Sequence changes in a minibinder against an Agromyces SRPBCC family protein

The target is an SRPBCC family protein from Agromyces.

Target sequence: MTSDHHTAGGSRAVLVGSFELPLSRREAFRLFSARGEELWVPGWVPRFFVAGADDLEVGTVWQTSGDDGRPTTWVVLDCEAGVSARYARVAEGWTAGTVTVELADLADRCLVRVAYDLTALTTDAAADLDRFADGYADYLGEWRTTILDHLASGGAMPDPV

Starting binder sequence: SEEEEIREELEELLEEFLEIIDELLKEDDLTDEQRKALHKLYSSITYLLWFIVYDDFNDPEKIEELSEEIEEQMEELIEEFEEDEEEEEEQ

Predicted complex (target, then binder):
Amino acid sequence: MTSDHHTAGGSRAVLVGSFELPLSRREAFRLFSARGEELWVPGWVPRFFVAGADDLEVGTVWQTSGDDGRPTTWVVLDCEAGVSARYARVAEGWTAGTVTVELADLADRCLVRVAYDLTALTTDAAADLDRFADGYADYLGEWRTTILDHLASGGAMPDPV
Amino acid sequence: SEEEEIREELEELLEEFLEIIDELLKEDDLTDEQRKALHKLYSSITYLLWFIVYDDFNDPEKIEELSEEIEEQMEELIEEFEEDEEEEEEQ
Repeated sequence: MTSDHHTAGGSRAVLVGSFELPLSRREAFRLFSARGEELWVPGWVPRFFVAGADDLEVGTVWQTSGDDGRPTTWVVLDCEAGVSARYARVAEGWTAGTVTVELADLADRCLVRVAYDLTALTTDAAADLDRFADGYADYLGEWRTTILDHLASGGAMPDPV
Repeated sequence: SEEEEIREELEELLEEFLEIIDELLKEDDLTDEQRKALHKLYSSITYLLWFIVYDDFNDPEKIEELSEEIEEQMEELIEEFEEDEEEEEEQ
């Protein structure tokens, strides 16, 4: 078997988790947009390439640096304000796929469901993706904790949608 | 209807479990394994809650699967806290 033209180089992980927030879906939605994540995600600095870009408009592109400084390109693939957003996520030379966030109201709170569907592009990335999968519930638990700490401290909130 | 009442009762029970988990997550002295077990259980319960609220009990095999995972995770959680209690008694 020759390896150069059709060798599978990685694996795919589909990871789904969820948590509650003490917010309505309309209040919480923008926390999961590019500009809203600046409020609570440490080190999240989205770079937009078109002046005045709307971070909820389908087709909008931004780039971030990952934990290891790897450029990660994001594209809005689908958005229903207050309900769901789906983003393409491409970490250069490493992983590619989508991130989907869905929200639903429960009385005085909302459920947030987050799905990462990623394909590793190299063998090393596949090992990294396996570790991410193993800790995915912890990863989302830390999202929730960070958001709750932000709320408790009176941190700035994006406008409801 | 009787089905709607059962769904509402299950929803309330799941929310009570989430409140208990939230109180446990506030403990300063959780071990890494205890915190991991709590996050796993929390994630599983909220995922089941999603199906109850939005899938209208239309996939009973999936609901049964999620319930079994939750039971296993509750057993795991109890074991993690019993191990911590045993270590404290030995000191």

All structures and binding effects described here are computed, not measured.

Round 1. The swaps K36->S + W50->F + Y54->P alter the binder's second helix. K36 lies against target D138, W50 covers target strand residues E102, L103, A104, L111 and R113, and Y54 touches target A104 and hydrogen-bonds to the target backbone at D105. With these swaps in place, predicted binding falls sharply. No reliable bound arrangement emerges, so the new contacts are unknown. Proline may disturb the helix, but the three effects cannot be separated. The starting design remains the parent sequence.

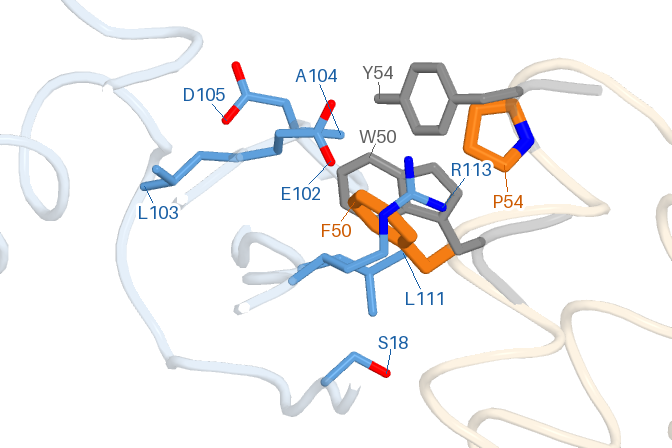
W50->F + Y54->P overlaid on the parent's pose near target A104, D105 and L111, with old side chains gray, new ones orange and target residues blue. Here and below, any dashes link polar atoms that lie close in one sampled model; a bond that most other predictions lack is treated as absent in the text.

Round 2. K36->H replaces the lysine resting against D138 in a target helix. Were the binder to take on this swap, the expected result would be an improvement in binding. H36 keeps the contact and adds a hydrogen bond to target D138, although binder Y47 leaves target R113. The imidazole ring probably offers the carboxylate a less mobile partner than lysine does. The swap enters the parent sequence.

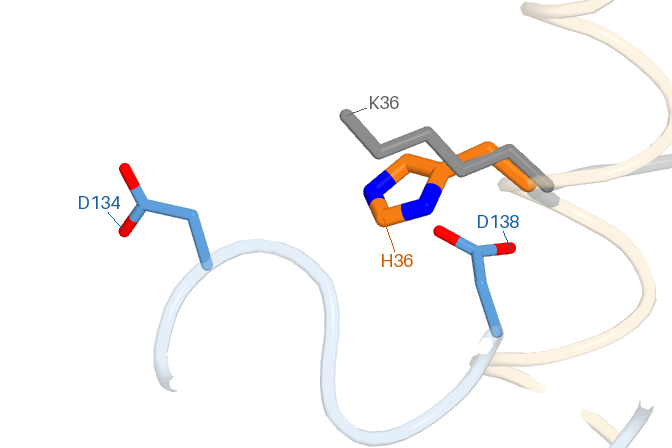
K36->H beside target D134 and D138.

Round 3. H36->S exchanges the histidine that both leans on and hydrogen-bonds to target D138. As a result, much predicted affinity is lost. S36 still makes a hydrogen bond but no longer packs against the aspartate, and a few contacts shift elsewhere. Together with round 2, this suggests that the position benefits from packing and hydrogen bonding combined. H36 stays.

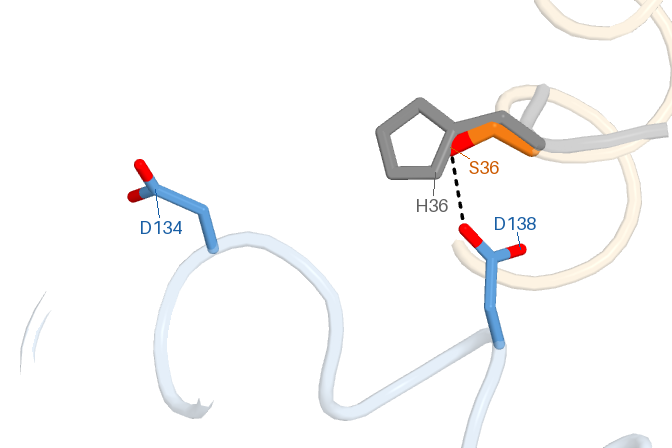
H36->S beside target D134 and D138.

Round 4. Y42->Q + W50->Q replaces two aromatics of the second helix. Y42 lies against target F19 and R144 and hydrogen-bonds to R144 and the backbone of target E20, while W50 spans the target strand patch formed by E102 to A104 and L111 to R113. Against the parent sequence, this variant is predicted to bind far more weakly. It cannot be placed on the target with confidence. Losing both rings plausibly removes too much contact surface, and neither swap is kept.

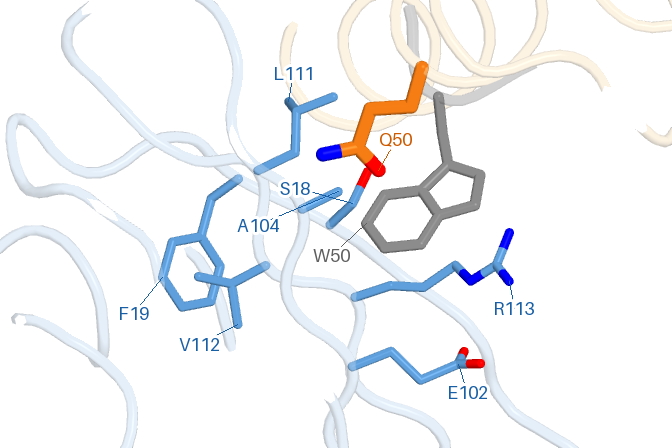
W50->Q overlaid on the parent's pose near target E102, A104, L111 and R113.

Round 5. Y47->Q + W50->F changes a tyrosine whose backbone hydrogen-bonds to target S18 and the tryptophan on the strand patch. Should the pair be adopted, the target is expected to be held more tightly. Q47 touches target V16 and G17 and bonds to the V16 backbone, while F50 reaches the same residues as tryptophan. Binder S43 gains a bond to the backbone of target S18, and binder Y54 loses its bond to target D105. The smaller ring appears sufficient, and glutamine may suit the exposed backbone, though neither effect is isolated. Both swaps are carried forward.

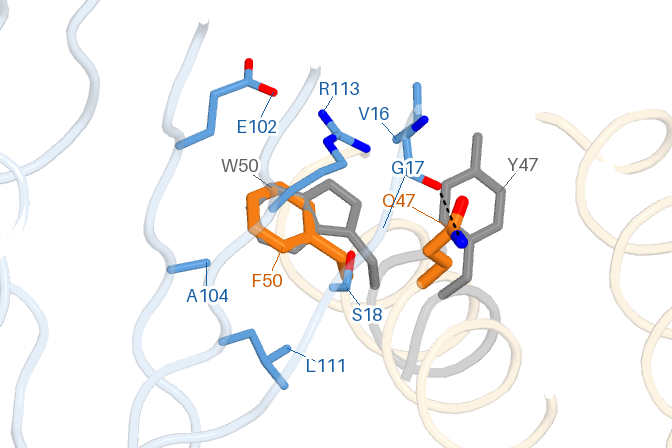
Y47->Q + W50->F with target V16, G17, S18, A104, L111 and R113.

Round 6. L49->F puts an aromatic ring where leucine meets target L106 and L111. With this swap in place, modelled binding falls. F49 touches the same two leucines, so the contacts alone do not explain the decline. A larger, flat side chain may fit between them less comfortably. The parent sequence keeps L49.

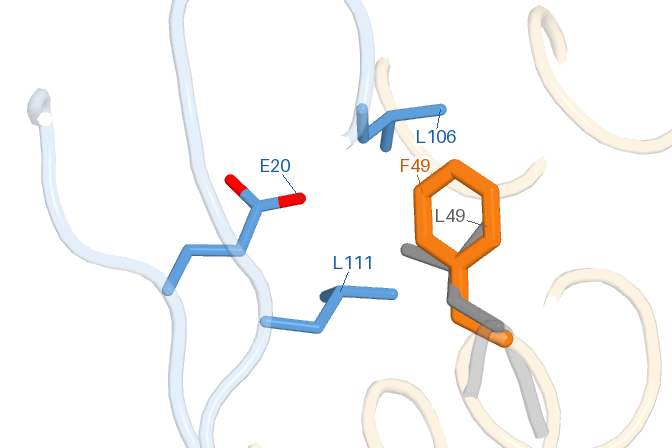
L49->F near target E20, L106 and L111.

Round 7. E15->Q + H36->F + F50->M involves both helices. E15, in the first, forms a salt bridge with target R109 but sits near the like-charged target E20; H36 engages target D138, and F50 covers the strand patch. Were the binder to take on all three, the predicted result would be a loss of binding. Q15 hydrogen-bonds to target R109 and touches target L106. F36 meets target G135 and D138 without a hydrogen bond, and M50 reaches only target E102, L111 and R113. The missing bond or the thinner coverage could be responsible. The set is discarded.

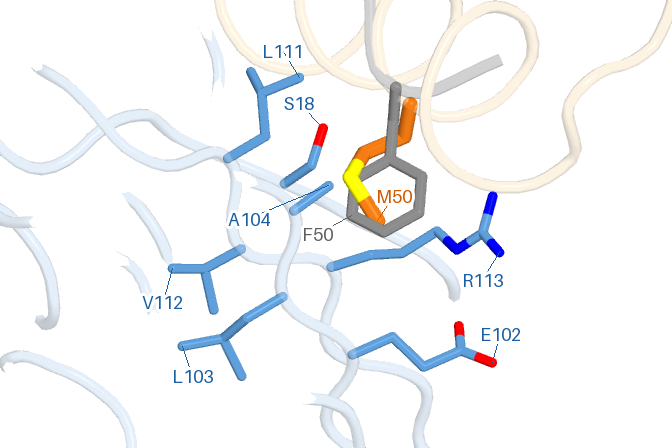
F50->M over target E102, A104, L111 and R113.

Round 8. D22->W + H36->I + F50->Q replaces the first-helix aspartate paired with target R144, the histidine at target D138 and the ring on the strand patch. As a result, a great deal of computed affinity is lost. The binder settles in a different orientation, with W22 on target L111 to R113, Q50 along target R12 to L15, and I36 lacking a stable partner. Removing several anchors together probably undoes the original arrangement. The parent sequence is unchanged.

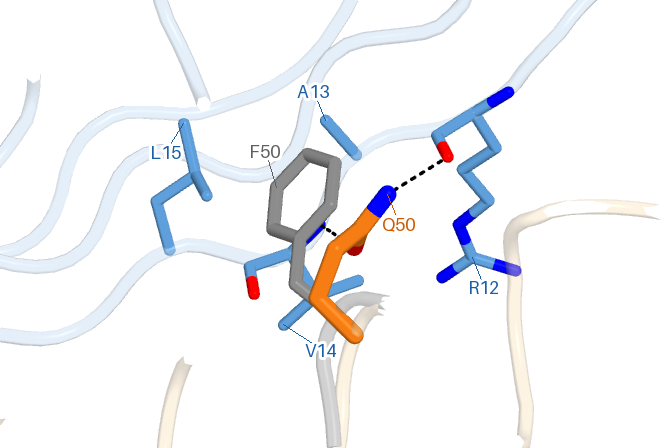
F50->Q near target R12, A13, V14 and L15, with the parent binder overlaid on the variant's pose.

Round 9. D55->F exchanges a second-helix aspartate that forms a salt bridge with target R113. Relative to the parent sequence, predicted binding is much weaker. F55 only grazes the arginine, and binder F50 loses touch with target V112. Since this is a lone swap, it suggests that the charge pair is valuable and that a hydrophobic ring finds little to replace it with. D55 is retained.

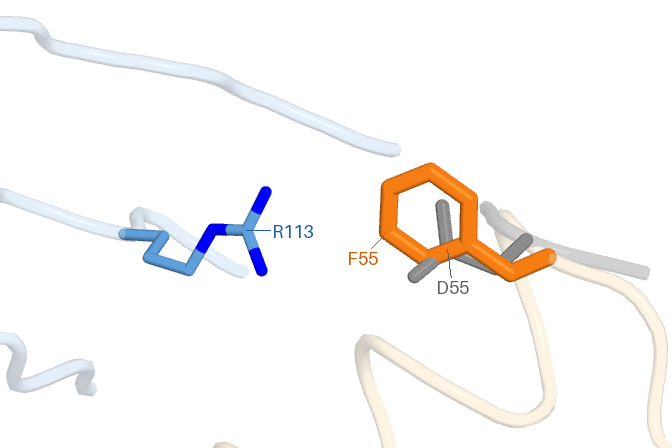
D55->F beside target R113.

Round 10. The swaps are E15->F + L18->I + L49->I. E15 pairs with target R109, L18 in the first helix brushes target E20, and L49 contacts target L106 and L111. Should these be adopted, the target is predicted to be held more weakly. F15 rests on target L106 and R109, I18 remains marginal, and I49 keeps only target L111. Binder S43 and V53 also lose contacts, while binder Y54 regains its bond to target D105. The beta-branched isoleucine at 49 may have the wrong shape to reach both leucines, but its share is uncertain. None is kept.

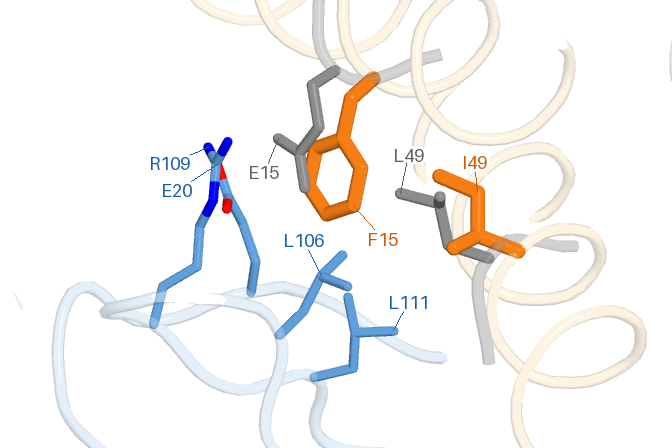
E15->F + L49->I with target E20, L106, R109 and L111.

Round 11. E15->Q + N58->G neutralizes the glutamate near target E20 and R109 and alters a binder loop residue with no lasting target contact. With both in place, computed binding stays about level. Q15 hydrogen-bonds to target E20, and G58 remains uninvolved. Relief of charge repulsion may roughly cancel the loss of the salt bridge. The parent sequence stands.

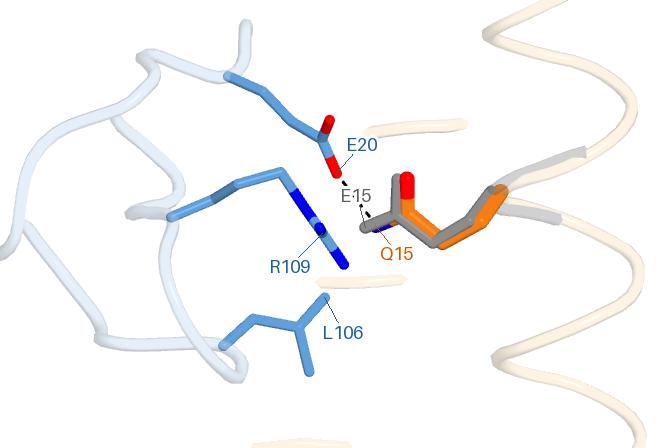
E15->Q near target E20, L106 and R109.

Round 12. E15->Q + S43->N + T46->A combines the same change near target E20 and R109 with two in the second helix. S43 and T46 both hydrogen-bond to the backbone of target S18, and T46 also packs against target S18 and F19. Were the binder to take on this set, the modelled result would be improved binding. Q15 bonds to target E20 and touches target L106. N43 preserves the backbone bond while reaching target G17 and A137, and A46 simply rests on target S18. Binder V53 also gains contact with target L106. Because Q15 brings no evident gain in round 11, the benefit may come from asparagine bridging the target's strand and helix with a small neighbor at 46, although no swap is tested alone. All three join the parent sequence.

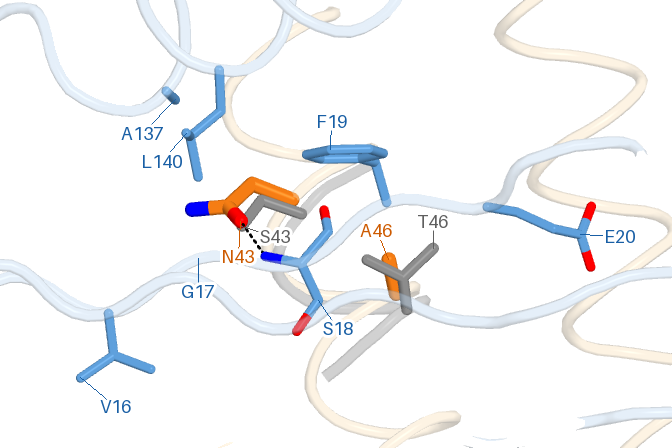
S43->N + T46->A with target G17, S18, F19 and A137.

Round 13. D28->P + F50->Y + Y54->K changes a loop residue without a steady target partner, the ring on the strand patch and the tyrosine against target A104. As a result, predicted affinity is neither appreciably gained nor lost. P28 stays out of the interface, Y50 holds target E102, A104, L111 and R113, and K54 still meets target A104. An aromatic ring at 50 seems to preserve the main packing. The salt bridge from binder D55 to target R113 disappears, so its loss may not fully explain round 9. These swaps are not carried forward.

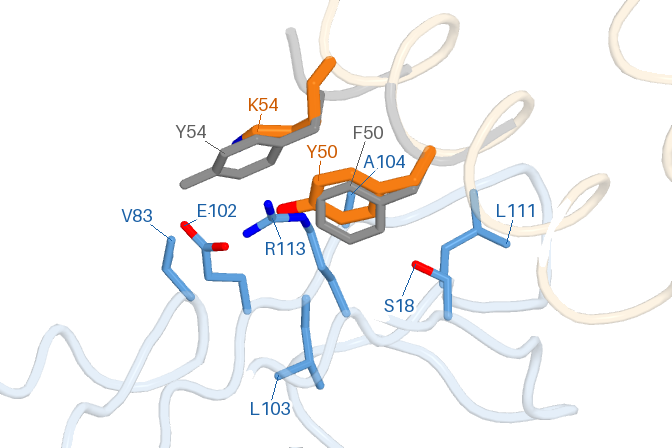
F50->Y + Y54->K near target E102, A104, L111 and R113.

Round 14. Y42->D + F50->L + D55->R replaces the tyrosine at target F19, E20 and R144, the ring on the strand patch and the aspartate paired with target R113. Compared with the parent sequence, expected binding is weaker. D42 makes only glancing contacts, L50 covers just target L111 and R113, and R55 finds no stable partner, though binder F57 now touches target R113. Reduced aromatic packing and a positive charge near that arginine could each contribute. The variant is dropped.

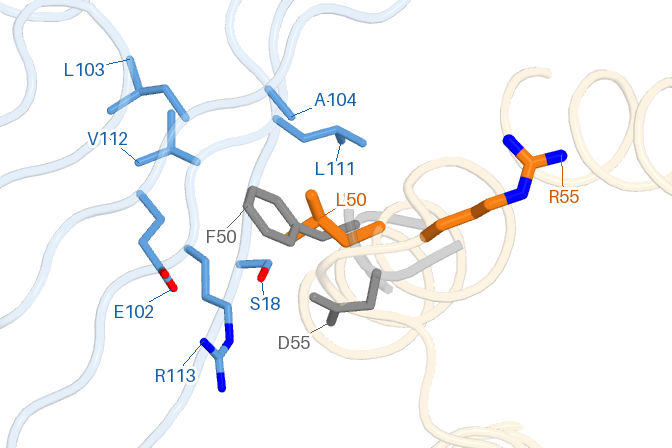
F50->L + D55->R near target A104, L111 and R113.

Round 15. Y42->E + N43->S + F50->D alters the tyrosine at target F19, E20 and R144, the asparagine at target G17, S18 and A137, and the ring on the strand patch. Should the set be adopted, the target is expected to be held far more weakly. E42 and D50 form salt bridges with target R144 and R113, respectively, but S43 scarcely reaches the target, and binder Q47 loses its hold on target V16 and G17. New charge pairs apparently cannot make up for the lost packing and backbone bonds. The parent sequence is retained.

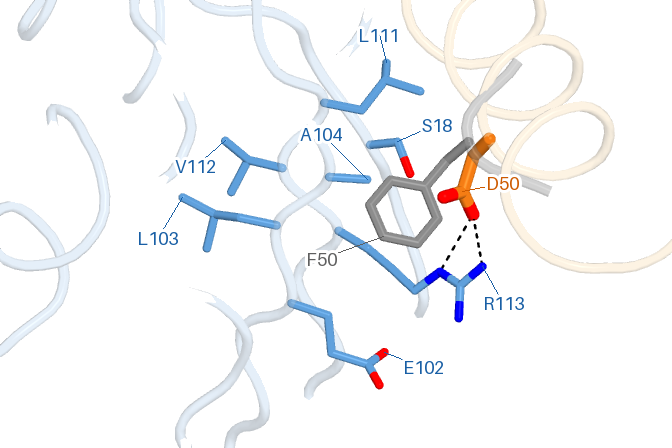
F50->D over target E102, L111 and R113.

Round 16. H39->N replaces a second-helix histidine that lies against target A137 and D138 and hydrogen-bonds to the latter. With this swap in place, predicted binding is essentially level. N39 reproduces those contacts, and binder Q47 adds a hydrogen bond to target S18. An amide seems able to do the work of the imidazole here. The parent sequence keeps H39.

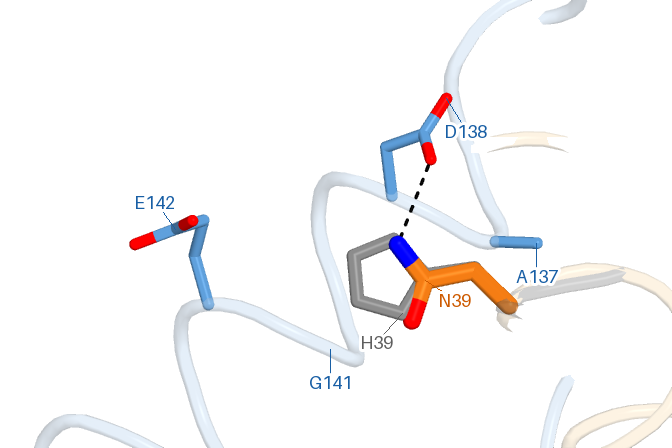
H39->N beside target A137, D138 and G141.

Round 17. H36->Y + L49->V + F50->Y changes the histidine bonded to target D138, the leucine against target L106 and L111, and the ring on the strand patch. Were the binder to take on these swaps, the computed result would be a large loss of binding. The binder shifts to another pose, in which Y36 and V49 have no persistent partners and Y50 meets target A13, L15 and A133 and bonds to target D130. Since Y50 is tolerated in round 13, the swaps at 36 and 49 are the likelier causes. None is adopted.

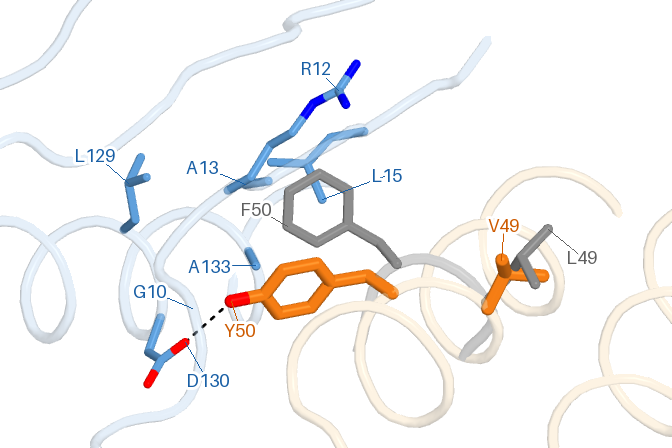
L49->V + F50->Y near target A13, L15, D130 and A133, with the parent binder overlaid on the variant's pose.

The best design overall comes from round 12. It carries E15->Q + K36->H + S43->N + T46->A + Y47->Q + W50->F and is predicted to bind far better than the start, through a confidently modelled interface.

Final binder sequence: SEEEEIREELEELLQEFLEIIDELLKEDDLTDEQRHALHKLYNSIAQLLFFIVYDDFNDPEKIEELSEEIEEQMEELIEEFEEDEEEEEEQ

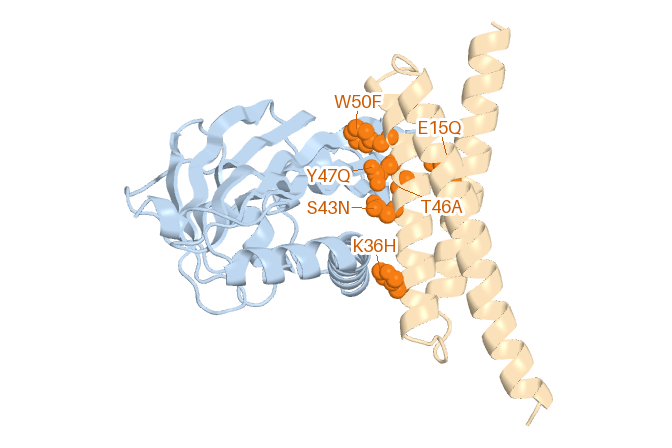
The final complex, with the target pale blue, the binder pale orange and side chains that differ from the start as orange spheres.

The predictions favor a binder whose second helix carries most of the interface. On the target's strand patch, they favor an aromatic ring at binder position 50, with phenylalanine sufficient, and leucine at 49 against target L106 and L111. Near target D138, they favor side chains that both pack and hydrogen-bond: histidine at 36, and histidine or asparagine at 39. Aspartate at 55 suits target R113.

Support for the other binder positions comes only from combined swaps. It points to tyrosine at 42 against target F19 and R144, and to amides at 43 and 47 that bond to the target backbone at S18 and V16, with alanine at 46. In the first helix, aspartate at 22 pairs with target R144, and position 15 accepts glutamine or glutamate.

The predictions disfavor serine at 36 and phenylalanine at 49 or 55, each tested alone. They also disfavor combinations that remove the ring at 42 or 50, put a bulky hydrophobic residue at 36 or a beta-branched one at 49, or bring proline into the second helix.